Side chain substitutions in a nanobody designed against a DUF5329 protein

The target is a DUF5329 family protein from Undibacterium.

Target sequence: MRLVYFLPFLVTLCSSVVSKATQTPTTTRTEIQVLLKRLLDSGCQFNRNGSWYSGAEAQTHLSKKLDYLERKNMLKSTEDFIKLGASTSSYSGKAYLVKCGNTHAVESKLWLSEQLRILRESK

Starting nanobody, numbered sequentially rather than by an antibody scheme: EVQLVESGGGLVQPGRSLTLSCAASGFTSDIRATGWYRQAPGKQRELVAAIIYSVPLYADSVKGRFTISRDNAKNSIYLQMNSLRPEDTALYYCAAAQRGSTEDYWGQGTQVTVSS

Here is the predicted structure of the unmutated complex.
């Protein structure tokens, strides 16, 4: 019995995942990117585990956190990123801090939340 | 039905300019965010420029060369691309989100090719 190799190419329907507004919303990603850009441009320093880093170093670190949280599909809002990625060290449990010029250091959570409020109130 | 339709792509020589347009329709509330994204073959889609709440954001690679603008009267979003480089070659997508929604809307894309 000859099976004519008429085996239709297996149409691999599986791979054609068309679009998916499943992951981090674009608005959320854009808000986060604006906040990290403001940290980069601010001249402020960022404290992680007791050590102070530049805005550029902070942006690099927090961008890695962003990538990780996005890959895990853990971000539905910008507030999720602030809470999960930019508030405390998963290594030490210590709060991240931001210090701008001669001002007192504040928790990164508070600093980023205020920047988010300012952004959302922009005209 | 929300629709975004891009136009203005094409083949251009390095150093030339193009303007991309995105016609938006079907939105039932204010557009809180709009932007242009691009994807080169084999690469991930990346932000080019966005306006969110009236604040512009540009990718570092296009800052100073590209300008995003929005014309609410025409429901259109524009990307002015000056001093084009071969690295700008990509499929360019318009995206938007309306106030009160977490849904993103995307156009079909318009091809920009920068080559001698």
């Amino acid at each position: 019995m000859r099976l004519v190799y008429f085996l239709p190419f297996l149409v691999t329907l599986c791979s054609s995942v068309v679009s998916k507004a499943t992951q981090t919303p674009t608005t959320t990603r854009t808000e986060i990117q604006v906040l990290l850009k403001r940290l980069l441009d601010s001249g402020c320093q960022f404290n992680r585990n007791g050590s102070w880093y530049s805005g550029a170093e902070a942006q690099t670190h927090l961008s890695k956190k962003l990538d990780y949280l996005e890959r895990k599909n853990m971000l539905k809002s910008t507030e999720d990123f602030i809470k999960l990625g930019a508030s405390t060290s998963s290594y030490s449990g210590k709060a991240y801090l931001v210090k701008c010029g001669n001002t007192h250091a504040v928790e990164s959570k508070l600093w980023l939340s205020e920047q988010l409020r300012i952004l959302r109130e922009s005209k | 039905e929300v629709q975004l339709v891009e136009s203005g792509g094409g083949l251009v020589q390095p150093g030339r300019s193009l303007t991309l347009s995105c016609a938006a329709s079907g939105f039932t509330s204010d557009i809180r965010a709009t932007g242009w994204y691009r994807q080169a073959p084999g690469k991930q889609r990346e932000l080019v420029a966005a306006i969110i709440y009236s604040v512009p954001l540009y990718a570092d690679s296009v800052k100073g060369r590209f300008t995003i603008s929005r014309d609410n009267a025409k429901n259109s979003i524009y990307l002015q691309m000056n001093s084009l480089r071969p690295e700008d070659t990509a499929l360019y997508y318009c995206a938007a989100a309306q106030r009160g929604s977490t849904e993103d809307y995307w156009g079909q894309g318009t091809q920009v090719t920068v080559s001698s």

All structures and outcomes here are computed, so each verdict describes a predicted interface that no experiment has tested.

What happens when the nanobody takes Ile52 to Leu in CDR2 together with Thr102 to Asn in CDR3?

Prediction: The effect is strongly negative. In the starting design, Ile52 rests against target Thr30 and Glu31, while Thr102 only grazes target Pro25. The mutant cannot be placed reliably on the target. Leucine branches farther from the backbone than isoleucine and may fit this helix less well, but either substitution could be responsible. The starting design remains the baseline.

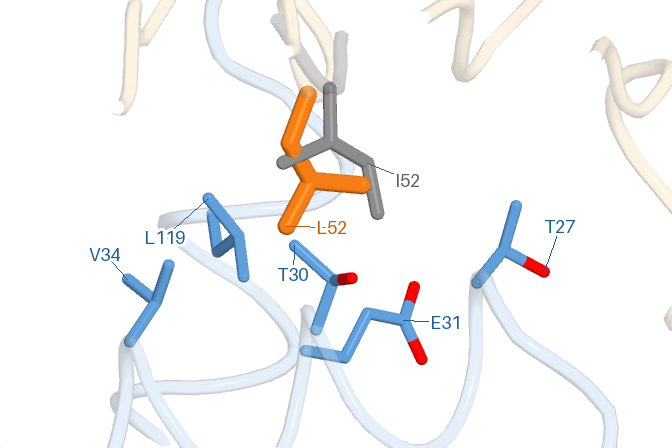
Ile52 to Leu near target Thr30, Glu31 and Val34, with the old side chain in gray, the new one in orange and target residues in blue. Dashes in these pictures mark polar contacts in a single prediction; the text counts only contacts that most of the models share.

How does Ala33 to Phe, in the nanobody's CDR1, fare?

Prediction: This substitution has a negative effect and is dropped. Ala33 makes only glancing contact with target Thr27. Phenylalanine adds a large nonpolar ring near a run of target threonines, whose hydroxyls it cannot hydrogen bond with. That may be a poor match, though the modelled complex is too uncertain to show the cause.

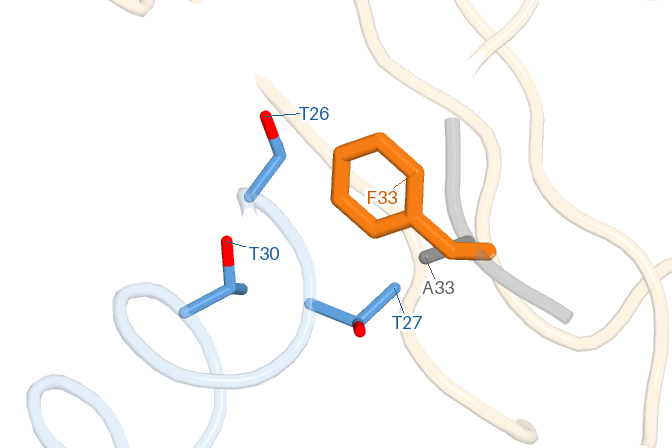
Ala33 to Phe beside target Thr26, Thr27 and Thr30.

What does Asp104 to Leu do in CDR3?

Prediction: The result is strongly negative, and the baseline stands. Asp104 lies against target Thr26 and hydrogen bonds to its backbone and side chain. Leucine has a similar shape but no polar side chain atoms, and the mutant has no dependable binding position. Leaving target Thr26 without a polar partner is a likely reason.

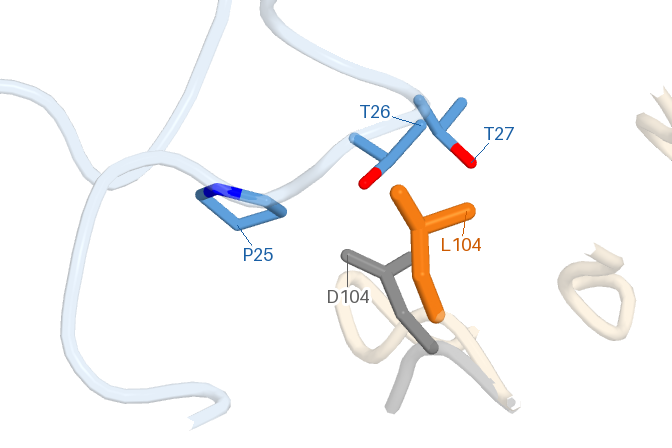
Asp104 to Leu, overlaid on the baseline pose, with target Pro25, Thr26 and Thr27.

What about Ile52 to Ser in CDR2?

Prediction: A large negative effect rules this mutant out. Serine is small and polar, so it would offer little of the hydrocarbon surface that Ile52 presses against target Thr30 and Glu31. No convincing complex emerges, which suggests that the interface depends on this packing.

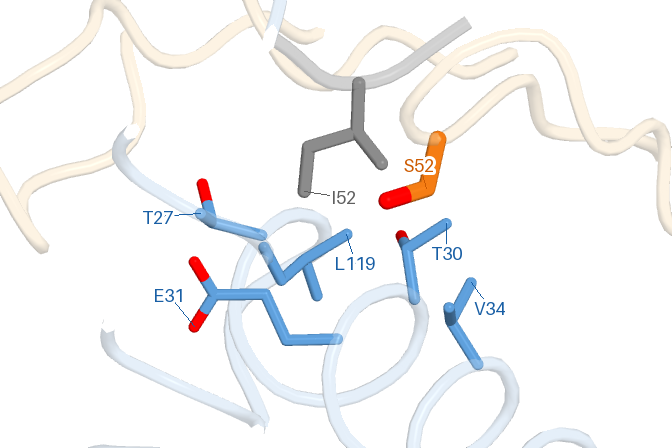
Ile52 to Ser among target Thr27, Thr30, Glu31, Val34 and Leu119.

How does the nanobody respond to Ala33 to Tyr?

Prediction: The effect is positive, and this mutant becomes the baseline. Where alanine hardly reached the target, Tyr33 lies against target Thr26 and Thr30 and hydrogen bonds to Thr30. Nanobody Ser54 also gains a hydrogen bond to target Ser122. Tyrosine differs from phenylalanine only by a hydroxyl, so the comparison suggests that a ring pays off here when its tip can pair with the threonine.

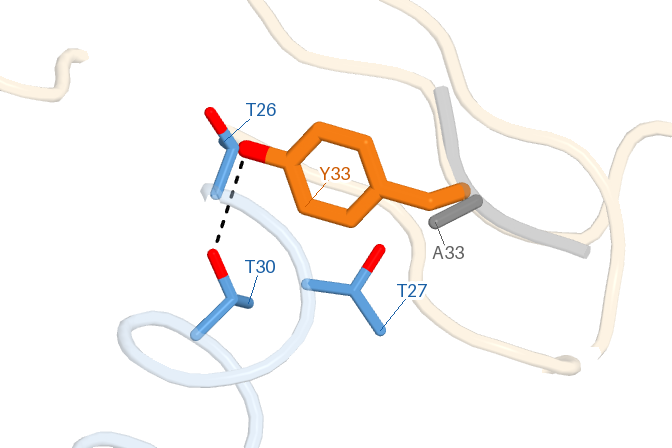
Ala33 to Tyr beside target Thr26, Thr27 and Thr30.

What follows from Arg99 to Ser in CDR3?

Prediction: The effect is about neutral, so the baseline keeps Arg99. Neither side chain holds a lasting contact with the target. Elsewhere, nanobody Ser54 lets go of target Lys123 and bonds to the backbone of Ser122, while nanobody Tyr53 picks up packing against Lys123. These shifts at the target's tail appear to balance out.

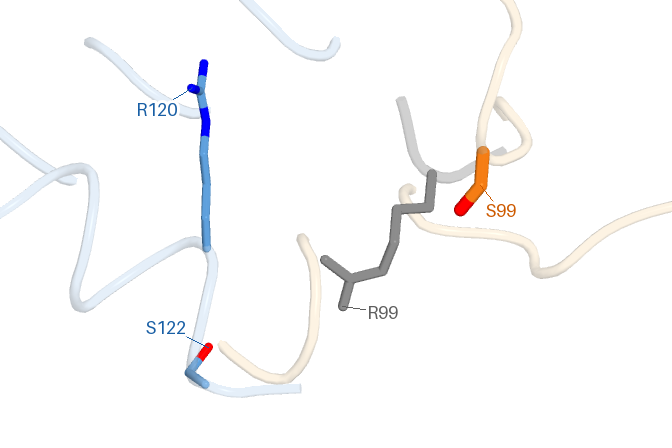
Arg99 to Ser, shown with target Arg120 and Ser122.

What if the nanobody combines Ile52 to Gln with Asp104 to Leu?

Prediction: Together they have a strongly negative effect, and neither is kept. In the baseline, Ile52 touches target Thr27, Thr30 and Glu31, and Asp104 hydrogen bonds to target Thr26. The mutant, which cannot be positioned with confidence, puts an amide at a packing site and a hydrocarbon at a polar one. Leu104 was already damaging alone, so the share due to glutamine is unknown.

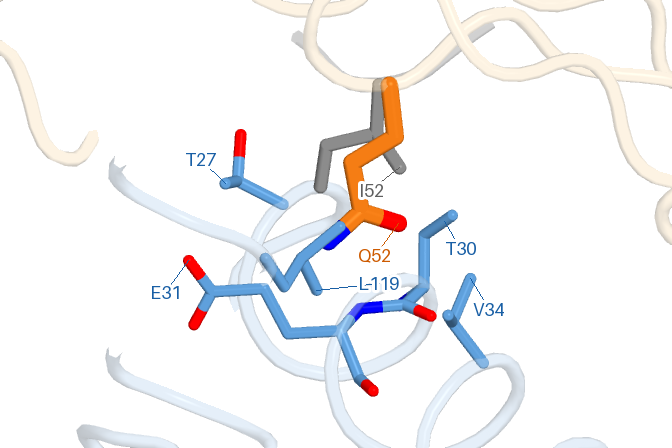
Ile52 to Gln, overlaid on the baseline pose, near target Thr27, Thr30 and Glu31.

Where does Thr102 to Gly in CDR3 leave the design?

Prediction: It comes out essentially neutral, and Thr102 stays. In this baseline the threonine leans on target Pro25. Glycine, with no side chain, gives up that contact, while nanobody Arg32 comes to rest against target Thr27. The threonine's packing therefore seems either minor or easily compensated.

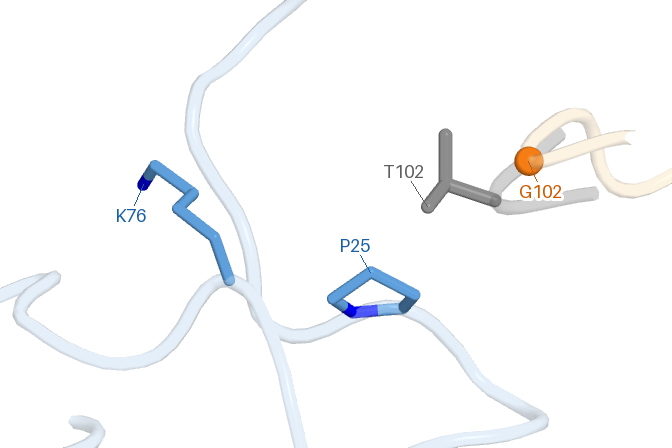
Thr102 to Gly, shown with target Pro25 and Lys76.

What is the effect of Asp104 to Tyr in CDR3?

Prediction: It is negative by a wide margin, leaving the baseline unchanged. The compact carboxylate that bonds to target Thr26 is gone, and no trustworthy arrangement replaces it. Tyrosine can form hydrogen bonds, but its hydroxyl sits at the far end of a rigid ring, probably out of position to stand in for aspartate.

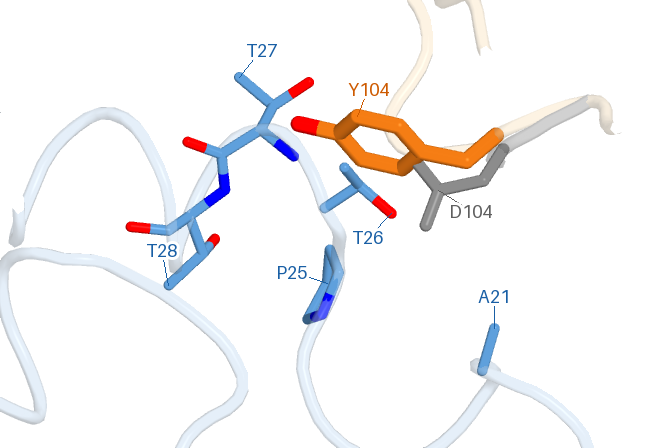
Asp104 to Tyr, overlaid on the baseline pose, near target Pro25, Thr26, Thr27 and Thr28.

How do Arg99 to Glu and Thr102 to Trp work together in CDR3?

Prediction: The pair is strongly negative and is set aside. Arg99 has no stable target partner, and Thr102 sits against target Pro25. The mutant's placement is unresolved. Tryptophan may be too bulky beside that proline, or the charge reversal may disturb the nanobody loop, but the contacts cannot separate these possibilities.

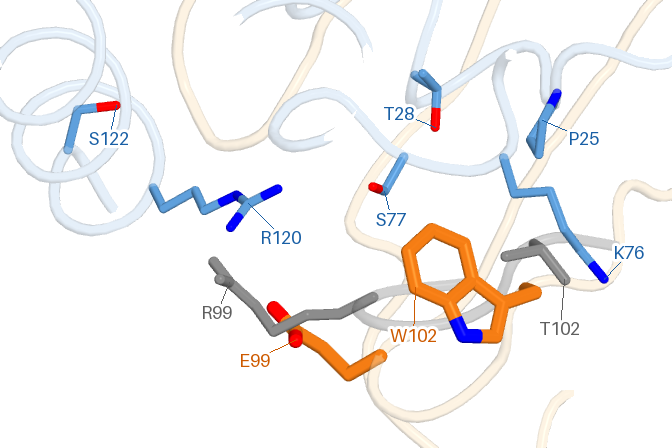
Thr102 to Trp and Arg99 to Glu, with target residues including Pro25, Thr28, Lys76 and Arg120.

What comes of Ser54 to Asp plus Leu57 to Pro in CDR2?

Prediction: Their combined effect is negative, so neither carries forward. Ser54 hydrogen bonds to target Ser122 and the backbone of Lys123, and also nestles against Lys123. Asp54 bonds to and touches Ser122 only. Leu57 covers target Gln33 and Val34, whereas Pro57 reaches just Val34. Nanobody Tyr33 adds contact with target Thr27, apparently too little to compensate. Either substitution might account for the decline.

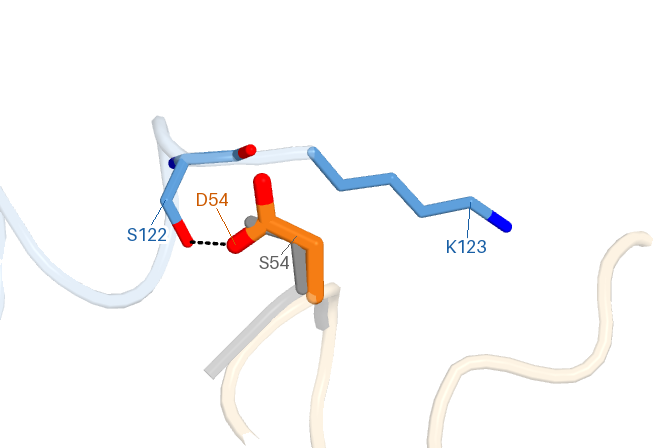
Ser54 to Asp beside target Ser122 and Lys123.

What happens with Leu57 to Ser in CDR2?

Prediction: The effect is heavily negative, and the baseline holds. Leucine supplies a nonpolar surface for Gln33 and Val34 on the target helix. With serine there, the nanobody finds no well-defined position. The likely lesson is that target Val34 needs a sizeable hydrophobic neighbour, which a short polar side chain cannot be.

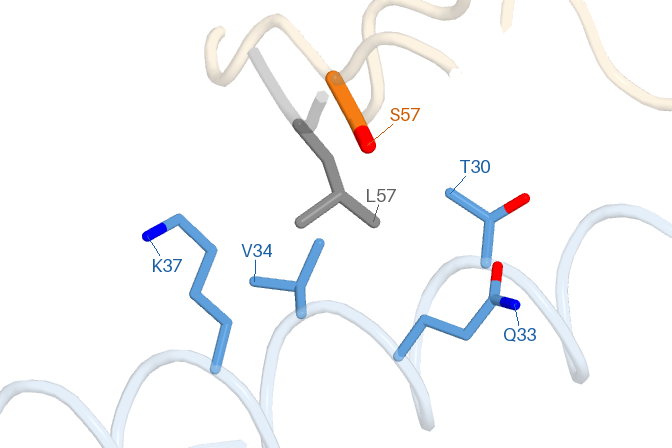
Leu57 to Ser near target Thr30, Gln33, Val34 and Lys37.

How does Ser54 to Val in CDR2 compare with the baseline?

Prediction: This mutant lands on the negative side and is not kept. Valine touches target Ser122 and Lys123 but makes none of serine's hydrogen bonds to them. At this polar end of the target chain, packing alone seems an inadequate replacement for a hydroxyl.

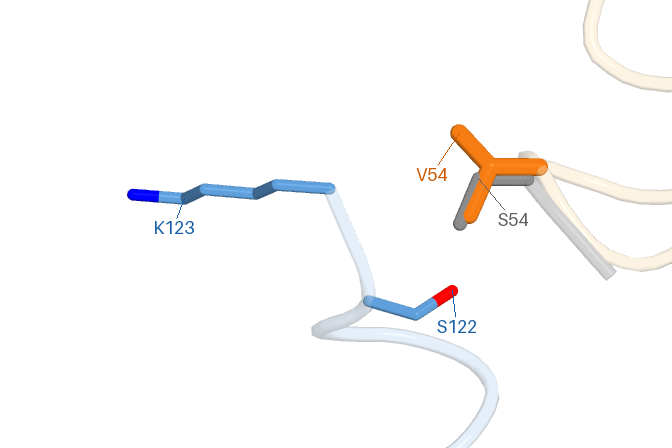
Ser54 to Val beside target Ser122 and Lys123.

And Ser54 to Tyr at the same nanobody position?

Prediction: Here the negative effect is large, and serine stays. Tyrosine retains a hydroxyl but carries it much farther from the backbone, and the complex is no longer modelled with any certainty. The ring plausibly cannot be accommodated where serine meets target Ser122 and Lys123 at close range.

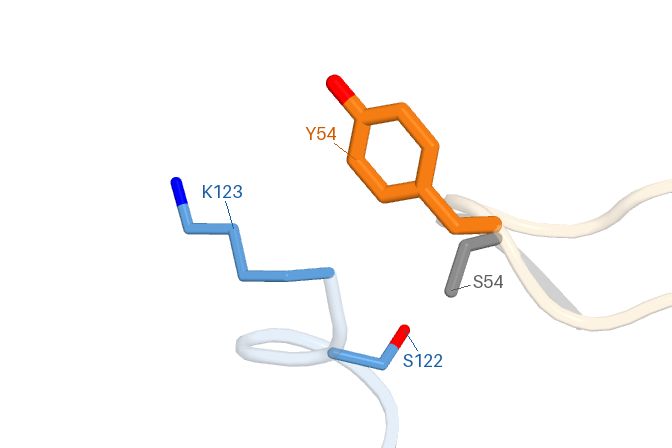
Ser54 to Tyr beside target Ser122 and Lys123.

What does the nanobody make of Ser54 to Asn?

Prediction: The substitution is negative and goes no further. Asparagine preserves the packing against target Lys123 and the hydrogen bond to its backbone, but loses the bond to target Ser122. Polarity is evidently not enough. Taken with the aspartate, valine and tyrosine mutants, this suggests that serine's small size and its hydroxyl both matter.

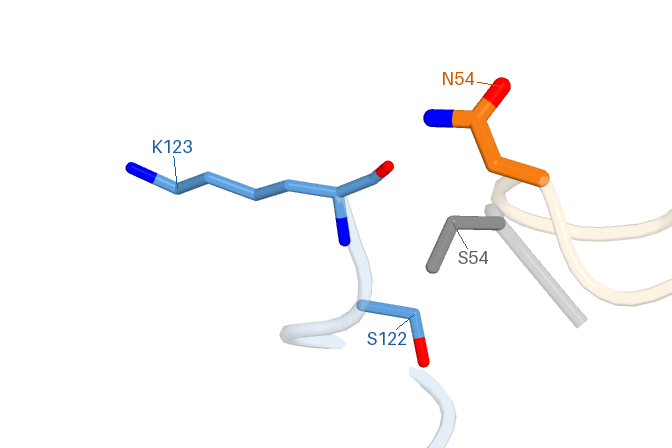
Ser54 to Asn beside target Ser122 and Lys123.

What does Leu57 to Phe do in CDR2?

Prediction: A positive effect makes this mutant the new baseline. Phe57 keeps leucine's contacts with target Gln33 and Val34 and extends to Lys37, a turn farther along the helix. Nanobody Tyr33 also gains contact with target Thr27. Lysine has a long hydrocarbon stem beneath its charge, and a broad ring probably covers this patch more fully than leucine, proline or serine can.

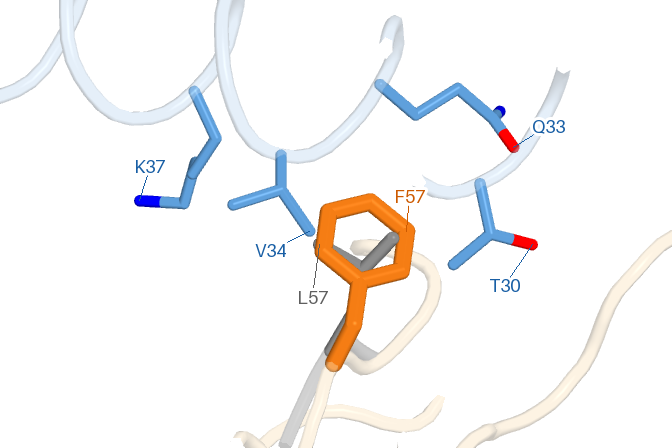
Leu57 to Phe near target Thr30, Gln33, Val34 and Lys37.

What results from pairing Thr102 to Ser with Asp104 to Pro in CDR3?

Prediction: The joint effect is positive, and both substitutions are kept. Ser102 still sits against target Pro25, and its backbone now hydrogen bonds to the backbones of target Thr26 and Thr27 and to the Thr27 side chain. Pro104 touches Thr26 without aspartate's hydrogen bonds, but neighbouring nanobody Glu103 takes these over. Nanobody Tyr33, Tyr37 and Trp106 lose their packing against Thr26.

Proline restricts the backbone and may favor a loop shape that brings these new partners into line. That could explain why aspartate is dispensable here although the leucine and tyrosine mutants suffered without it. Neither substitution is tried alone, so the credit belongs to the pair.

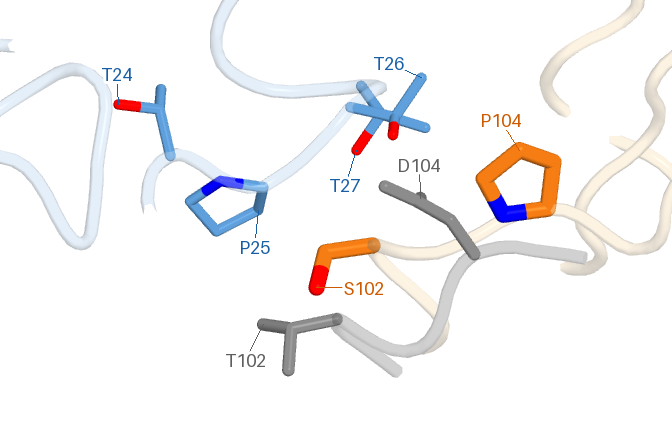
Thr102 to Ser and Asp104 to Pro beside target Thr24, Pro25, Thr26 and Thr27.

This mutant is the best design overall, carrying Ala33 to Tyr, Leu57 to Phe, Thr102 to Ser and Asp104 to Pro. Its interface is modelled with confidence, and the predicted effect relative to the start is strongly positive.

Final sequence: EVQLVESGGGLVQPGRSLTLSCAASGFTSDIRYTGWYRQAPGKQRELVAAIIYSVPFYADSVKGRFTISRDNAKNSIYLQMNSLRPEDTALYYCAAAQRGSSEPYWGQGTQVTVSS

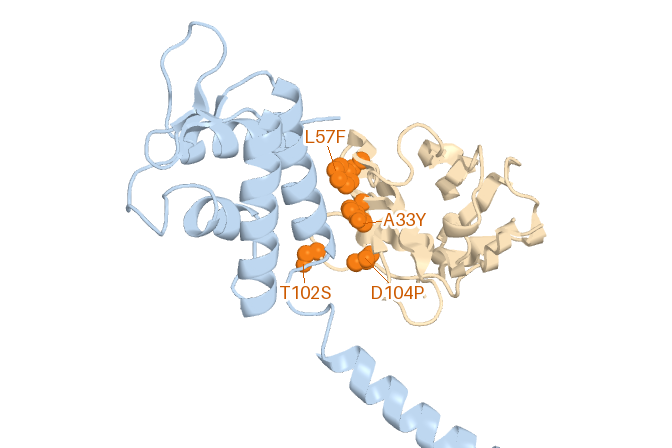
The whole final complex, with the target in pale blue, the nanobody in pale orange and the side chains that differ from the start as orange spheres.

So what does this target want from a binder? Along the target helix from Thr26 to Lys37, the predictions favor substantial side chains matched to the local surface. On the nanobody, that means tyrosine at 33 to pack and hydrogen bond at target Thr30, isoleucine at 52 against target Thr30 and Glu31, and phenylalanine at 57 across target Gln33, Val34 and Lys37. Nanobody Tyr53 bonds to target Glu31 and joins Val55 in covering target Leu119, though neither position is varied.

At the edges of the site, the predictions favor well-placed polar groups. Serine at nanobody position 54 suits target Ser122 and Lys123. Target Thr26 appears to need a hydrogen bond partner from CDR3, supplied by Asp104 or, better, by the Ser102 backbone and Glu103 with proline at 104. The predictions argue against serine at nanobody positions 52 or 57, phenylalanine at 33, larger side chains at 54, and removing Asp104 when nothing takes over its hydrogen bonds.